# Reading a nanobody interface with a GrpB family protein

The target is a GrpB family protein from Eubacteriales, possibly just one domain of it.

Target: MDSVAWNNYINFRDYLNTFTDKAKLYDSHKQKLALQFEDNRKIYTQRKQELINILLEEARLWRINT

Starting nanobody (both chains numbered sequentially): QVQLVETGGGLVQAGGSLRLSCAASGNTSGIRAMGWFRQAPGKQRELVAAISSGGNTDYADSVKGRFTISRDNTKGSVYLQMNSLKPEDTAVYYCAALQLLSSGRVEEYWGRGTQVTVSS

Predicted structure:
């Protein structure tokens, strides 16, 4: 079954497990966003989601090409 | 940790309906997808339906048009409305969730399952 709702996050997990530098960049960018928007949880959440969406698309393309 | 509890299973005649419920409790922050899987005796577990935190849904071909997955965002509950049930739908149904942790890790959680039996 090709479930976008489920498989997107399976791909995300597998991608970050394969490319540990991407996992480190995710964590460091998230920490920078938390500091930058310490007093504005709404903006922090939005910017974190934008980062997640970029990685979700990278993981999807990686899965397709391997 | 996330705990998932299924309810609503049972015995039903072919053509009938059941509604499964899955309650999530514990630290549910970061859940990005939930779904229903099923496993019949001697068969591999298969995905039946999934729903993302954004509301996108997917269904196995064998259940399209008969089953509907839905979510109550306020309670964190996920439901599976199963209509026009067939003996082939007989299985243990499991609720599952994928949680995105702050580290970037994704954790899988599974309920204990609820039996659905469809008699001919």
């Amino acid at each position: 079954m090709d479930s976008v709702a489920w498989n997107n996050y399976i791909n995300f997990r597998d991608y970050l497990n394969t490319f540990t530098d991407k996992a480190k960049l995710y964590d460091s960018h998230k920490q920078k966003l938390a500091l930058q928007f310490e007093d504005n949880r709404k903006i922090y959440t939005q910017r974190k989601q934008e980062l997640i969406n970029i990685l979700l698309e990278e993981a999807r393309l990686w899965r397709i090409n391997t | 940790q996330v705990q998932l509890v299924e309810t609503g299973g049972g015995l039903v005649q072919a053509g009938g309906s059941l509604r499964l419920s899955c309650a999530a409790s514990g630290n549910t922050s970061g859940i990005r997808a939930m779904g229903w899987f099923r496993q019949a005796p001697g068969k591999q577990r298969e995905l039946v339906a999934a729903i993302s935190s954004g509301g996108n849904t997917d269904y196995a071909d064998s259940v399209k048009g008969r089953f509907t997955i839905s979510r109550d965002n306020t309670k964190g509950s996920v439901y599976l409305q199963m209509n026009s049930l067939k003996p082939e739908d007989t299985a243990v149904y499991y609720c599952a969730a994928l949680q995105l942790l702050s580290s970037g890790r994704v954790e899988e959680y599974w309920g204990r399952g609820t039996q659905v039996t469809v008699s001919s």

All structures and binding outcomes here are computational predictions, and none has been measured.

## Around the target's W6 and Y9

The first mutant, L98I in the nanobody's CDR3, is predicted to impair binding. L98 packs against the target's W6 and I10, and the branched isoleucine keeps both while adding Y9. Farther away, framework L47 gains contacts with the target's N-terminus, but S52 and D58 in CDR2 lose theirs with target A5. That trade may be unfavorable, though the contacts give no clear answer. The starting design remains the parent, the best design so far and the base for the next mutant.

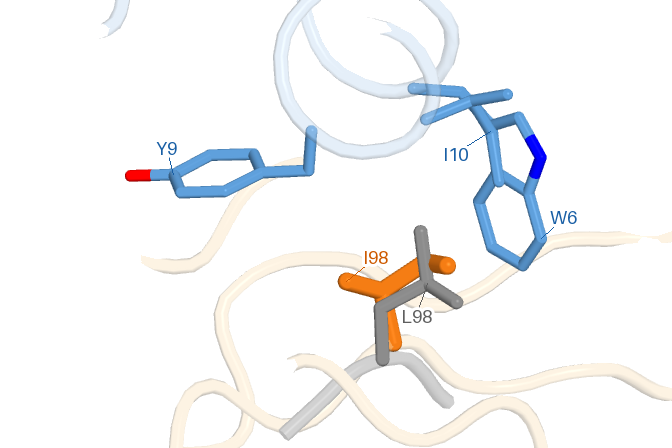
L98I beside target W6, Y9 and I10, with the old side chain in gray, the new one in orange and target residues in blue. Here and below, any dashes link polar atoms that lie close in one sampled model; the discussion ignores those that don't recur across predictions.

A96L, also in CDR3, is a far poorer predicted binder. The parent's alanine sits against the target's W6, and with leucine there the model cannot place the nanobody reliably. A methyl group may be all that fits beside this large indole ring.

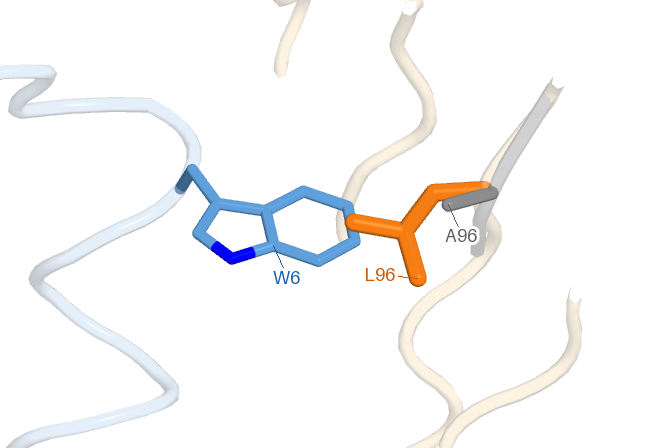
A96L laid onto the parent's pose, with target W6.

With R32V+L98Y, the modelled interaction gets much weaker, and no dependable pose emerges. In the parent, R32 of CDR1 lies against target Y9 and hydrogen bonds to Q49. Valine cannot make that bond, and tyrosine asks for more room than L98 needs beside the target's W6 and I10. Either change could be responsible.

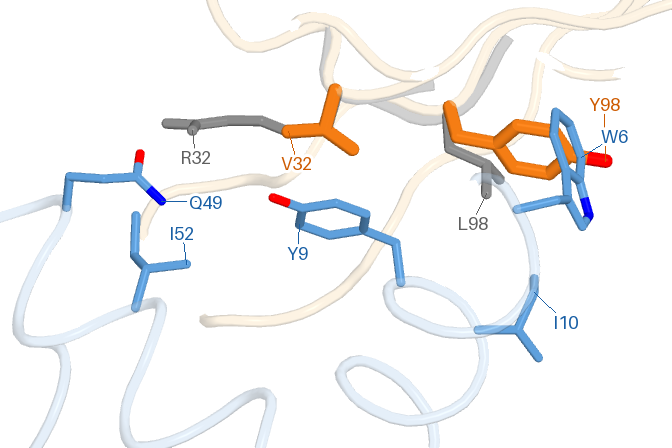
R32V+L98Y laid onto the parent's pose, with target W6, Y9, I10, Q49 and I52.

## CDR3 and the target's R13

E108W is predicted to destabilize the complex severely. The nanobody's E108 forms a salt bridge with target R13. Tryptophan removes the negative charge and adds a bulky ring, leaving the binding mode unresolved.

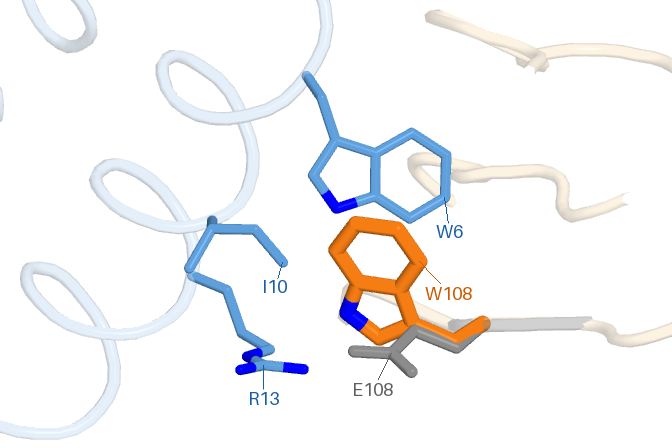
E108W laid onto the parent's pose, with target W6, I10 and R13.

E108Q also scores far below the parent, again without a credible pose. Glutamine is almost the same size as glutamate and can still hydrogen bond, but it cannot form a salt bridge. This suggests that the charge opposite target R13 matters, and that bulk need not be the explanation for the tryptophan result.

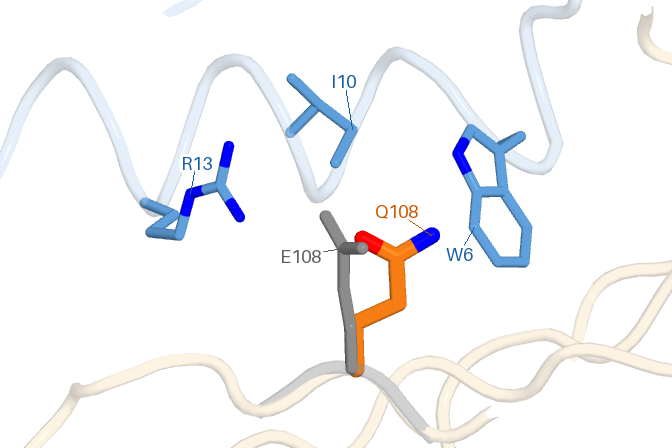
E108Q laid onto the parent's pose, with target W6, I10 and R13.

## CDR1 and CDR2 along the target's first helix

M34F, in CDR1, is predicted to improve binding. Both methionine and phenylalanine only graze the target's W6, so direct contact does not explain the gain. This position usually points into a nanobody's core, where the ring might help support the loop. M34F becomes the parent. In its model, R32 also hydrogen bonds to target Y9, and L98 touches that same tyrosine.

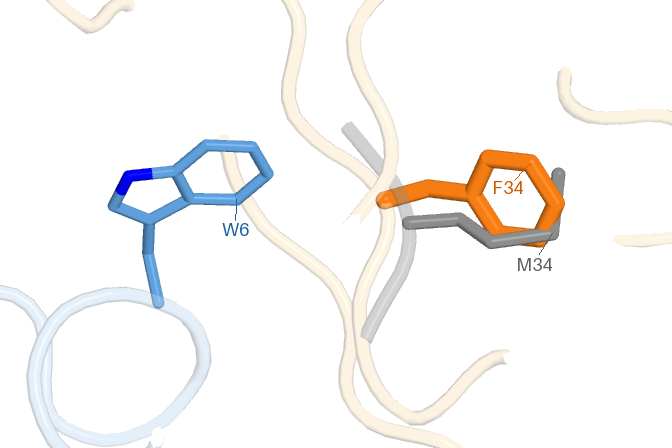
M34F with target W6.

R32P+A33L makes the modelled interaction much weaker, with no trustworthy placement of the nanobody. Proline gives up R32's hydrogen bonds to target Y9 and Q49 and restricts the backbone, while leucine enlarges a small side chain that rests on target W6. The two effects cannot be separated here.

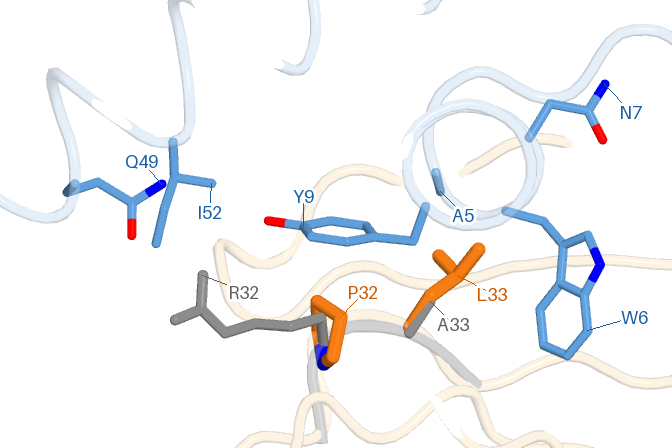
R32P+A33L laid onto the parent's pose, with target A5, W6, N7, Y9, Q49 and I52.

In CDR2, S52R is predicted to impair binding greatly. The parent's serine fits against target A5, whereas the mutant yields no convincing complex. A long, charged arginine is probably hard to accommodate so close to the helix.

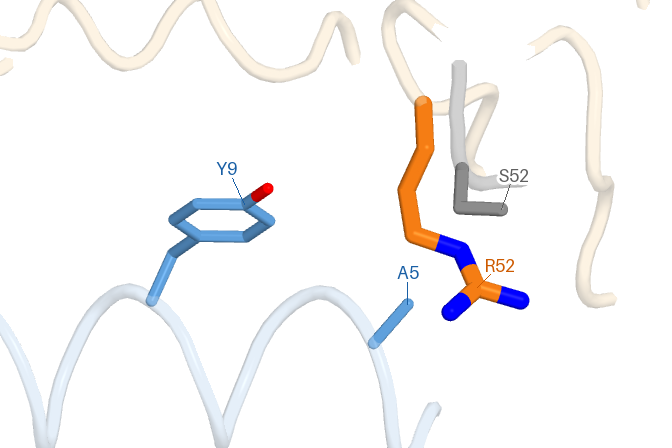
S52R with target A5 and Y9.

A33F scores far below the parent. It puts a phenyl ring where the nanobody's alanine meets target W6, and the resulting pose is too uncertain to read. Two aromatic rings can pack well together, but the parent's arrangement may leave no space for that.

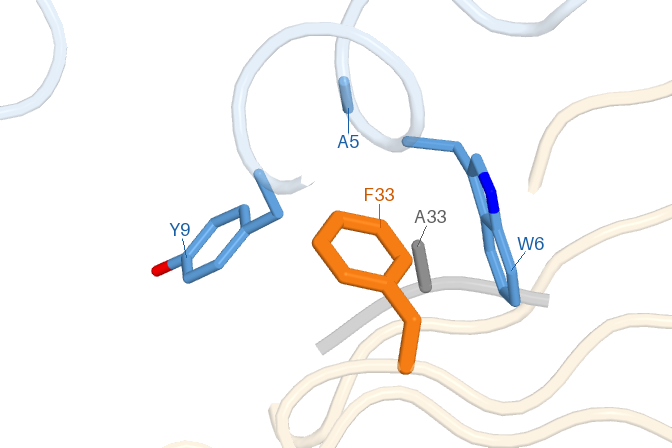
A33F with target A5, W6 and Y9.

The charge reversal R32E is a poorer predicted binder. The pose shifts, and residue 32 leaves the target's Y9 and Q49 to pack against F12 and Y26, hydrogen bond to Y26 and form a salt bridge with K30. Meanwhile, the nanobody's D58 loses its hold on target S3, and S52 moves from A5 to Y9. The new polar contacts look attractive, but they apparently do not pay for the rearrangement.

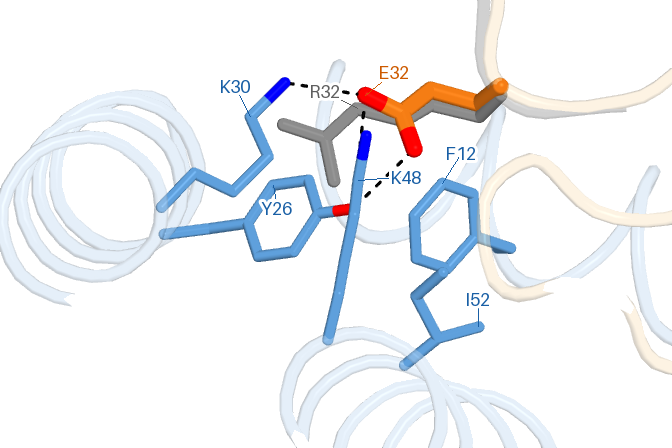
R32E with the parent laid onto the new pose, showing target F12, Y26, K30, K48 and I52.

R32Y+N56L is predicted to destabilize the complex by a wide margin. The nanobody docks in a different orientation. Y32 hydrogen bonds to target N7 and packs on I10 and R63, far from the arginine's partners, while residue 56 goes from brushing target A5 to lying against R13 and N17. These contacts belong to another binding mode and say little about how either residue fits the original site.

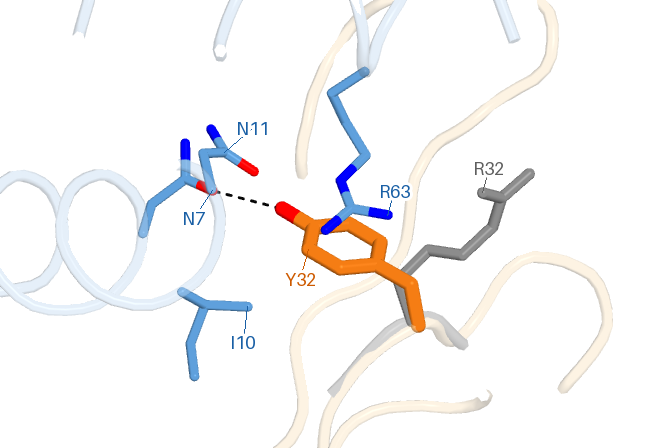
R32Y with the parent laid onto the new pose, showing target N7, I10, N11 and R63.

N56G+Y59M leaves predicted binding about unchanged. Before and after, these CDR2 positions make only glancing contact, 56 with target A5 and 59 with target M1. Both seem peripheral, and the M34F parent is kept.

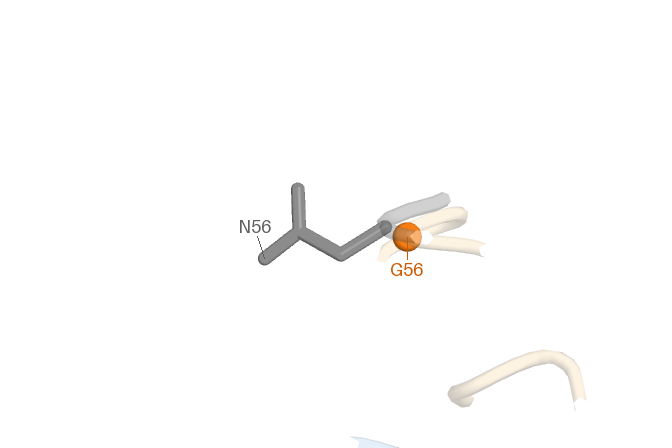
N56G, with no target residue close enough to be drawn.

## Where CDR1 and CDR3 meet the target's helices

For A96I+S102W, the modelled interaction gets much weaker and the docking is unreliable. Isoleucine adds bulk beside target W6, as leucine did earlier. The parent's S102 hydrogen bonds to target K30 through its backbone, so tryptophan could in principle keep that bond, although its ring might disturb the loop. Crowding at 96 is plausible but is not isolated here.

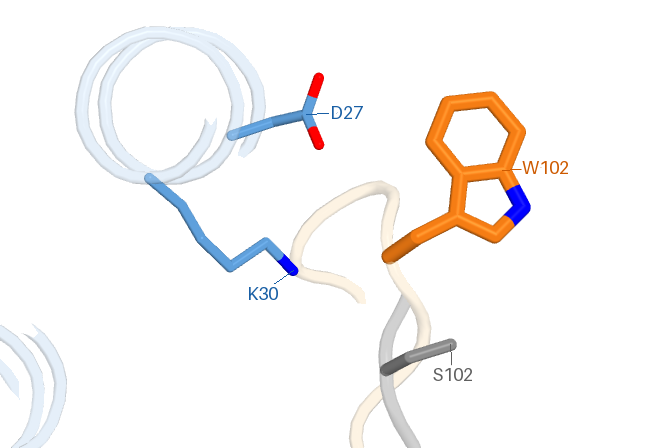
S102W with target D27 and K30.

A33G+G104A is a much poorer predicted binder, with no well-defined pose. The nanobody loses the methyl group that touches target W6 and gains one at 104, where glycine only skims target F12, L16 and Y26. Lost packing or altered loop flexibility could each contribute.

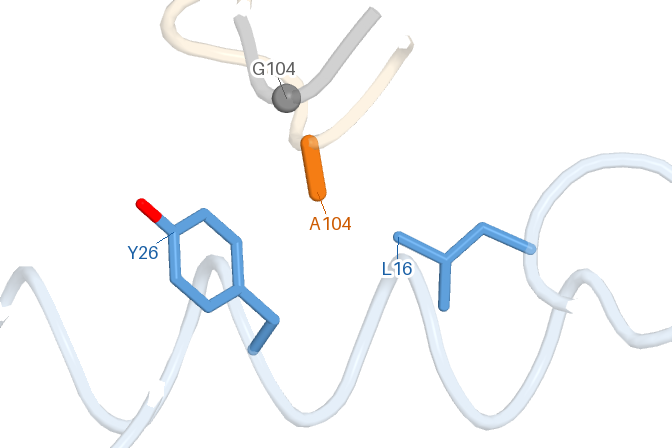
G104A with target L16 and Y26.

A33F+G104V scores below the parent. In a shifted pose, F33 contacts the target's M1, W6 and Y9, while V104 packs on L16 and makes a backbone hydrogen bond to N17. The nanobody's R32 loses target Y9, and S52 loses A5. The drop is smaller than for A33F alone, so valine at 104 seems to help in this background, perhaps by supporting a pose with room for the ring. The parent still stands.

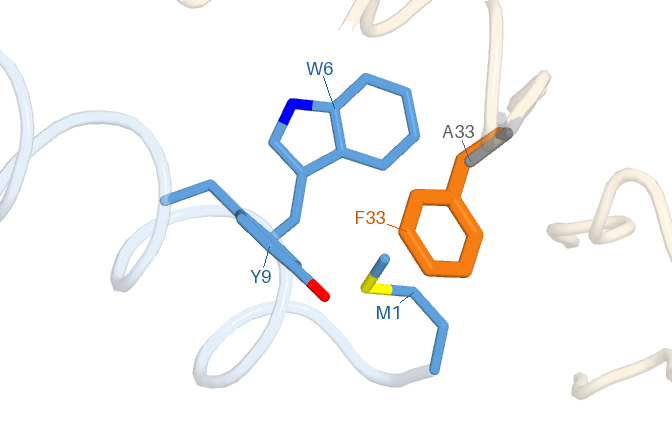
A33F with the parent laid onto the new pose, showing target M1, W6 and Y9.

R32Y+L100F is predicted to impair binding heavily, and the model settles on no clear complex. The parent's L100 nestles against target F12 and I52. Phenylalanine keeps the hydrophobic character but changes the shape, while tyrosine replaces the flexible arginine beside target Y9 and Q49. Neither mutation is tested alone, so the cause stays open.

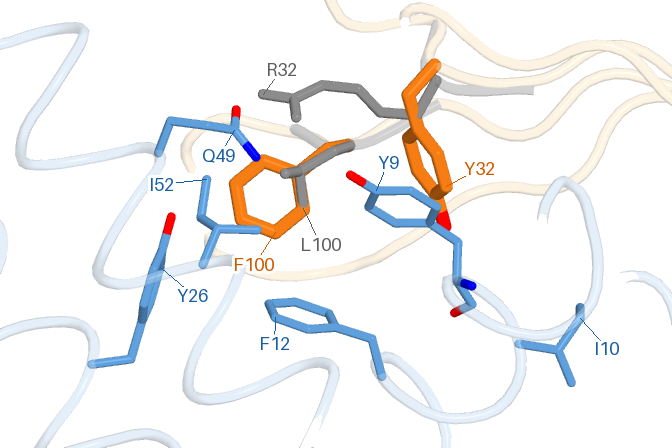
R32Y+L100F laid onto the parent's pose, with target Y9, I10, F12, Y26, Q49 and I52.

With A96F+L98D, the mutant falls far below the parent and has no reliable pose. A large ring replaces the alanine next to target W6, and a carboxylate replaces the leucine lying on W6, Y9 and I10. Crowding and the cost of burying a charge are both likely liabilities.

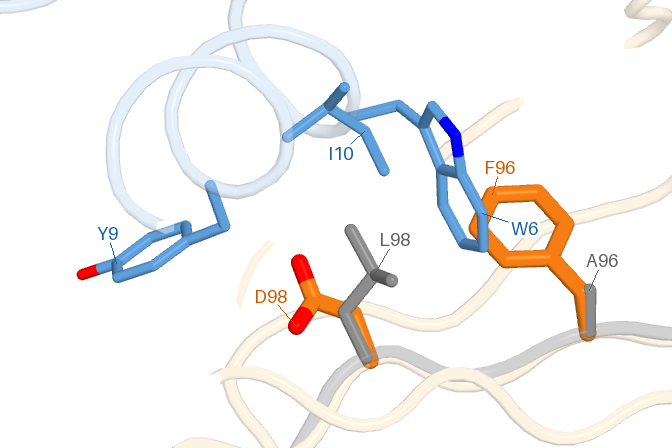
A96F+L98D laid onto the parent's pose, with target W6, Y9 and I10.

R32A+L98A is predicted to destabilize the complex sharply, leaving its geometry uncertain. Trimming both side chains removes the arginine's hydrogen bonds to target Y9 and Q49, along with much of the surface that covers W6, Y9 and I10. Here the trouble is probably too little contact.

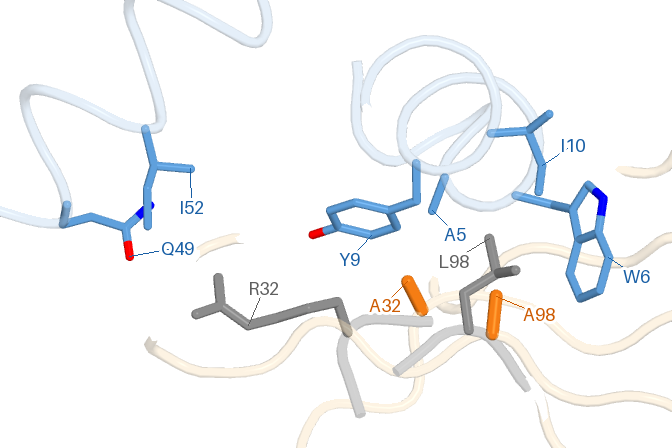
R32A+L98A with target A5, W6, Y9, I10, Q49 and I52.

R32M+E108D is a better predicted binder and becomes the parent. Methionine gives up the hydrogen bonds to target Y9 and Q49 and instead packs against Y9 and F12, aromatic partners that suit a flexible, nonpolar chain. The shorter D108 keeps the salt bridge to target R13. As the pose shifts, the nanobody's A33 gains target Y9, L100 gains Y26 and V106 gains L16, while the S52 and D58 contacts with target A5 and the S102 bond to K30 disappear. Broader hydrophobic packing may outweigh those losses, but neither mutation can be credited alone.

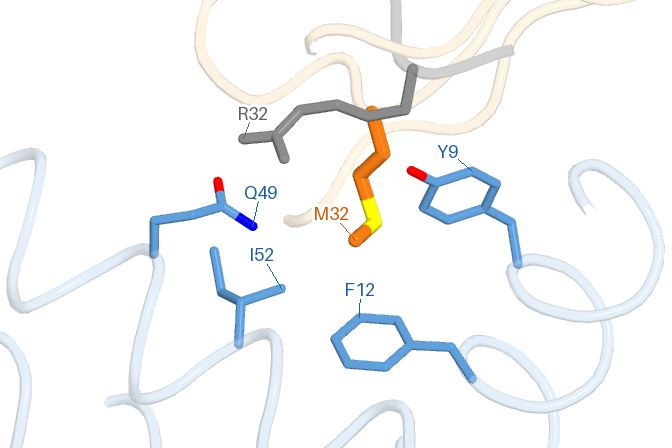
R32M with target Y9, F12, Q49 and I52.

## What the target wants

The best design overall carries R32M+M34F+E108D. It is a far better predicted binder than the starting nanobody, and its interface is modelled with confidence.

Final nanobody: QVQLVETGGGLVQAGGSLRLSCAASGNTSGIMAFGWFRQAPGKQRELVAAISSGGNTDYADSVKGRFTISRDNTKGSVYLQMNSLKPEDTAVYYCAALQLLSSGRVEDYWGRGTQVTVSS

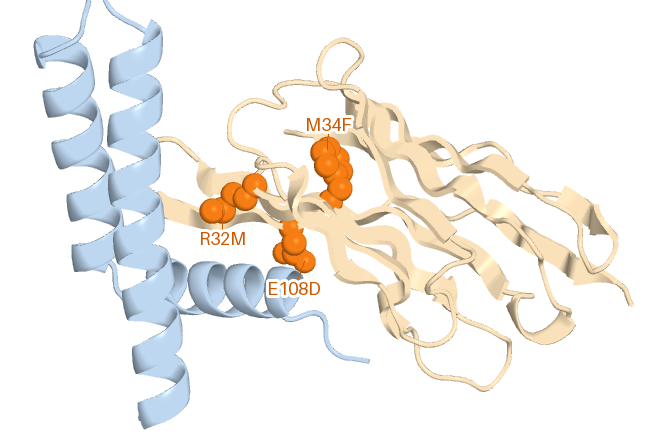
The final complex, with the target in pale blue, the nanobody in pale orange and the side chains that differ from the start as orange spheres.

The predictions favor a close, mostly nonpolar fit around the target's W6 and Y9. The nanobody surrounds W6 with A33, F37, L47, A50, A96 and L98. Positions 33 and 96 do best as alanine, and 98 as leucine, which also covers target Y9 and I10. Small S52 lies against target Y9, and D58 hydrogen bonds to the backbone of target V4.

Farther along, the target's F12, L16, Y26 and I52 are met by the nanobody's L100 and V106, with M32 spanning target Y9 and F12. Opposite target R13, the models favor an acidic residue at 108. Methionine at 32 and aspartate at 108 are supported as a pair, while phenylalanine at 34 helps on its own, probably indirectly. Nanobody positions 56 and 59 appear more forgiving, at least to the one combination of glycine and methionine.

The predictions argue against enlarging nanobody positions 33, 52 or 96, neutralizing 108, or reversing the charge at 32. They also caution against judging a mutation by its new contacts alone, since several mutants gain contacts as the pose moves and still score below their parent.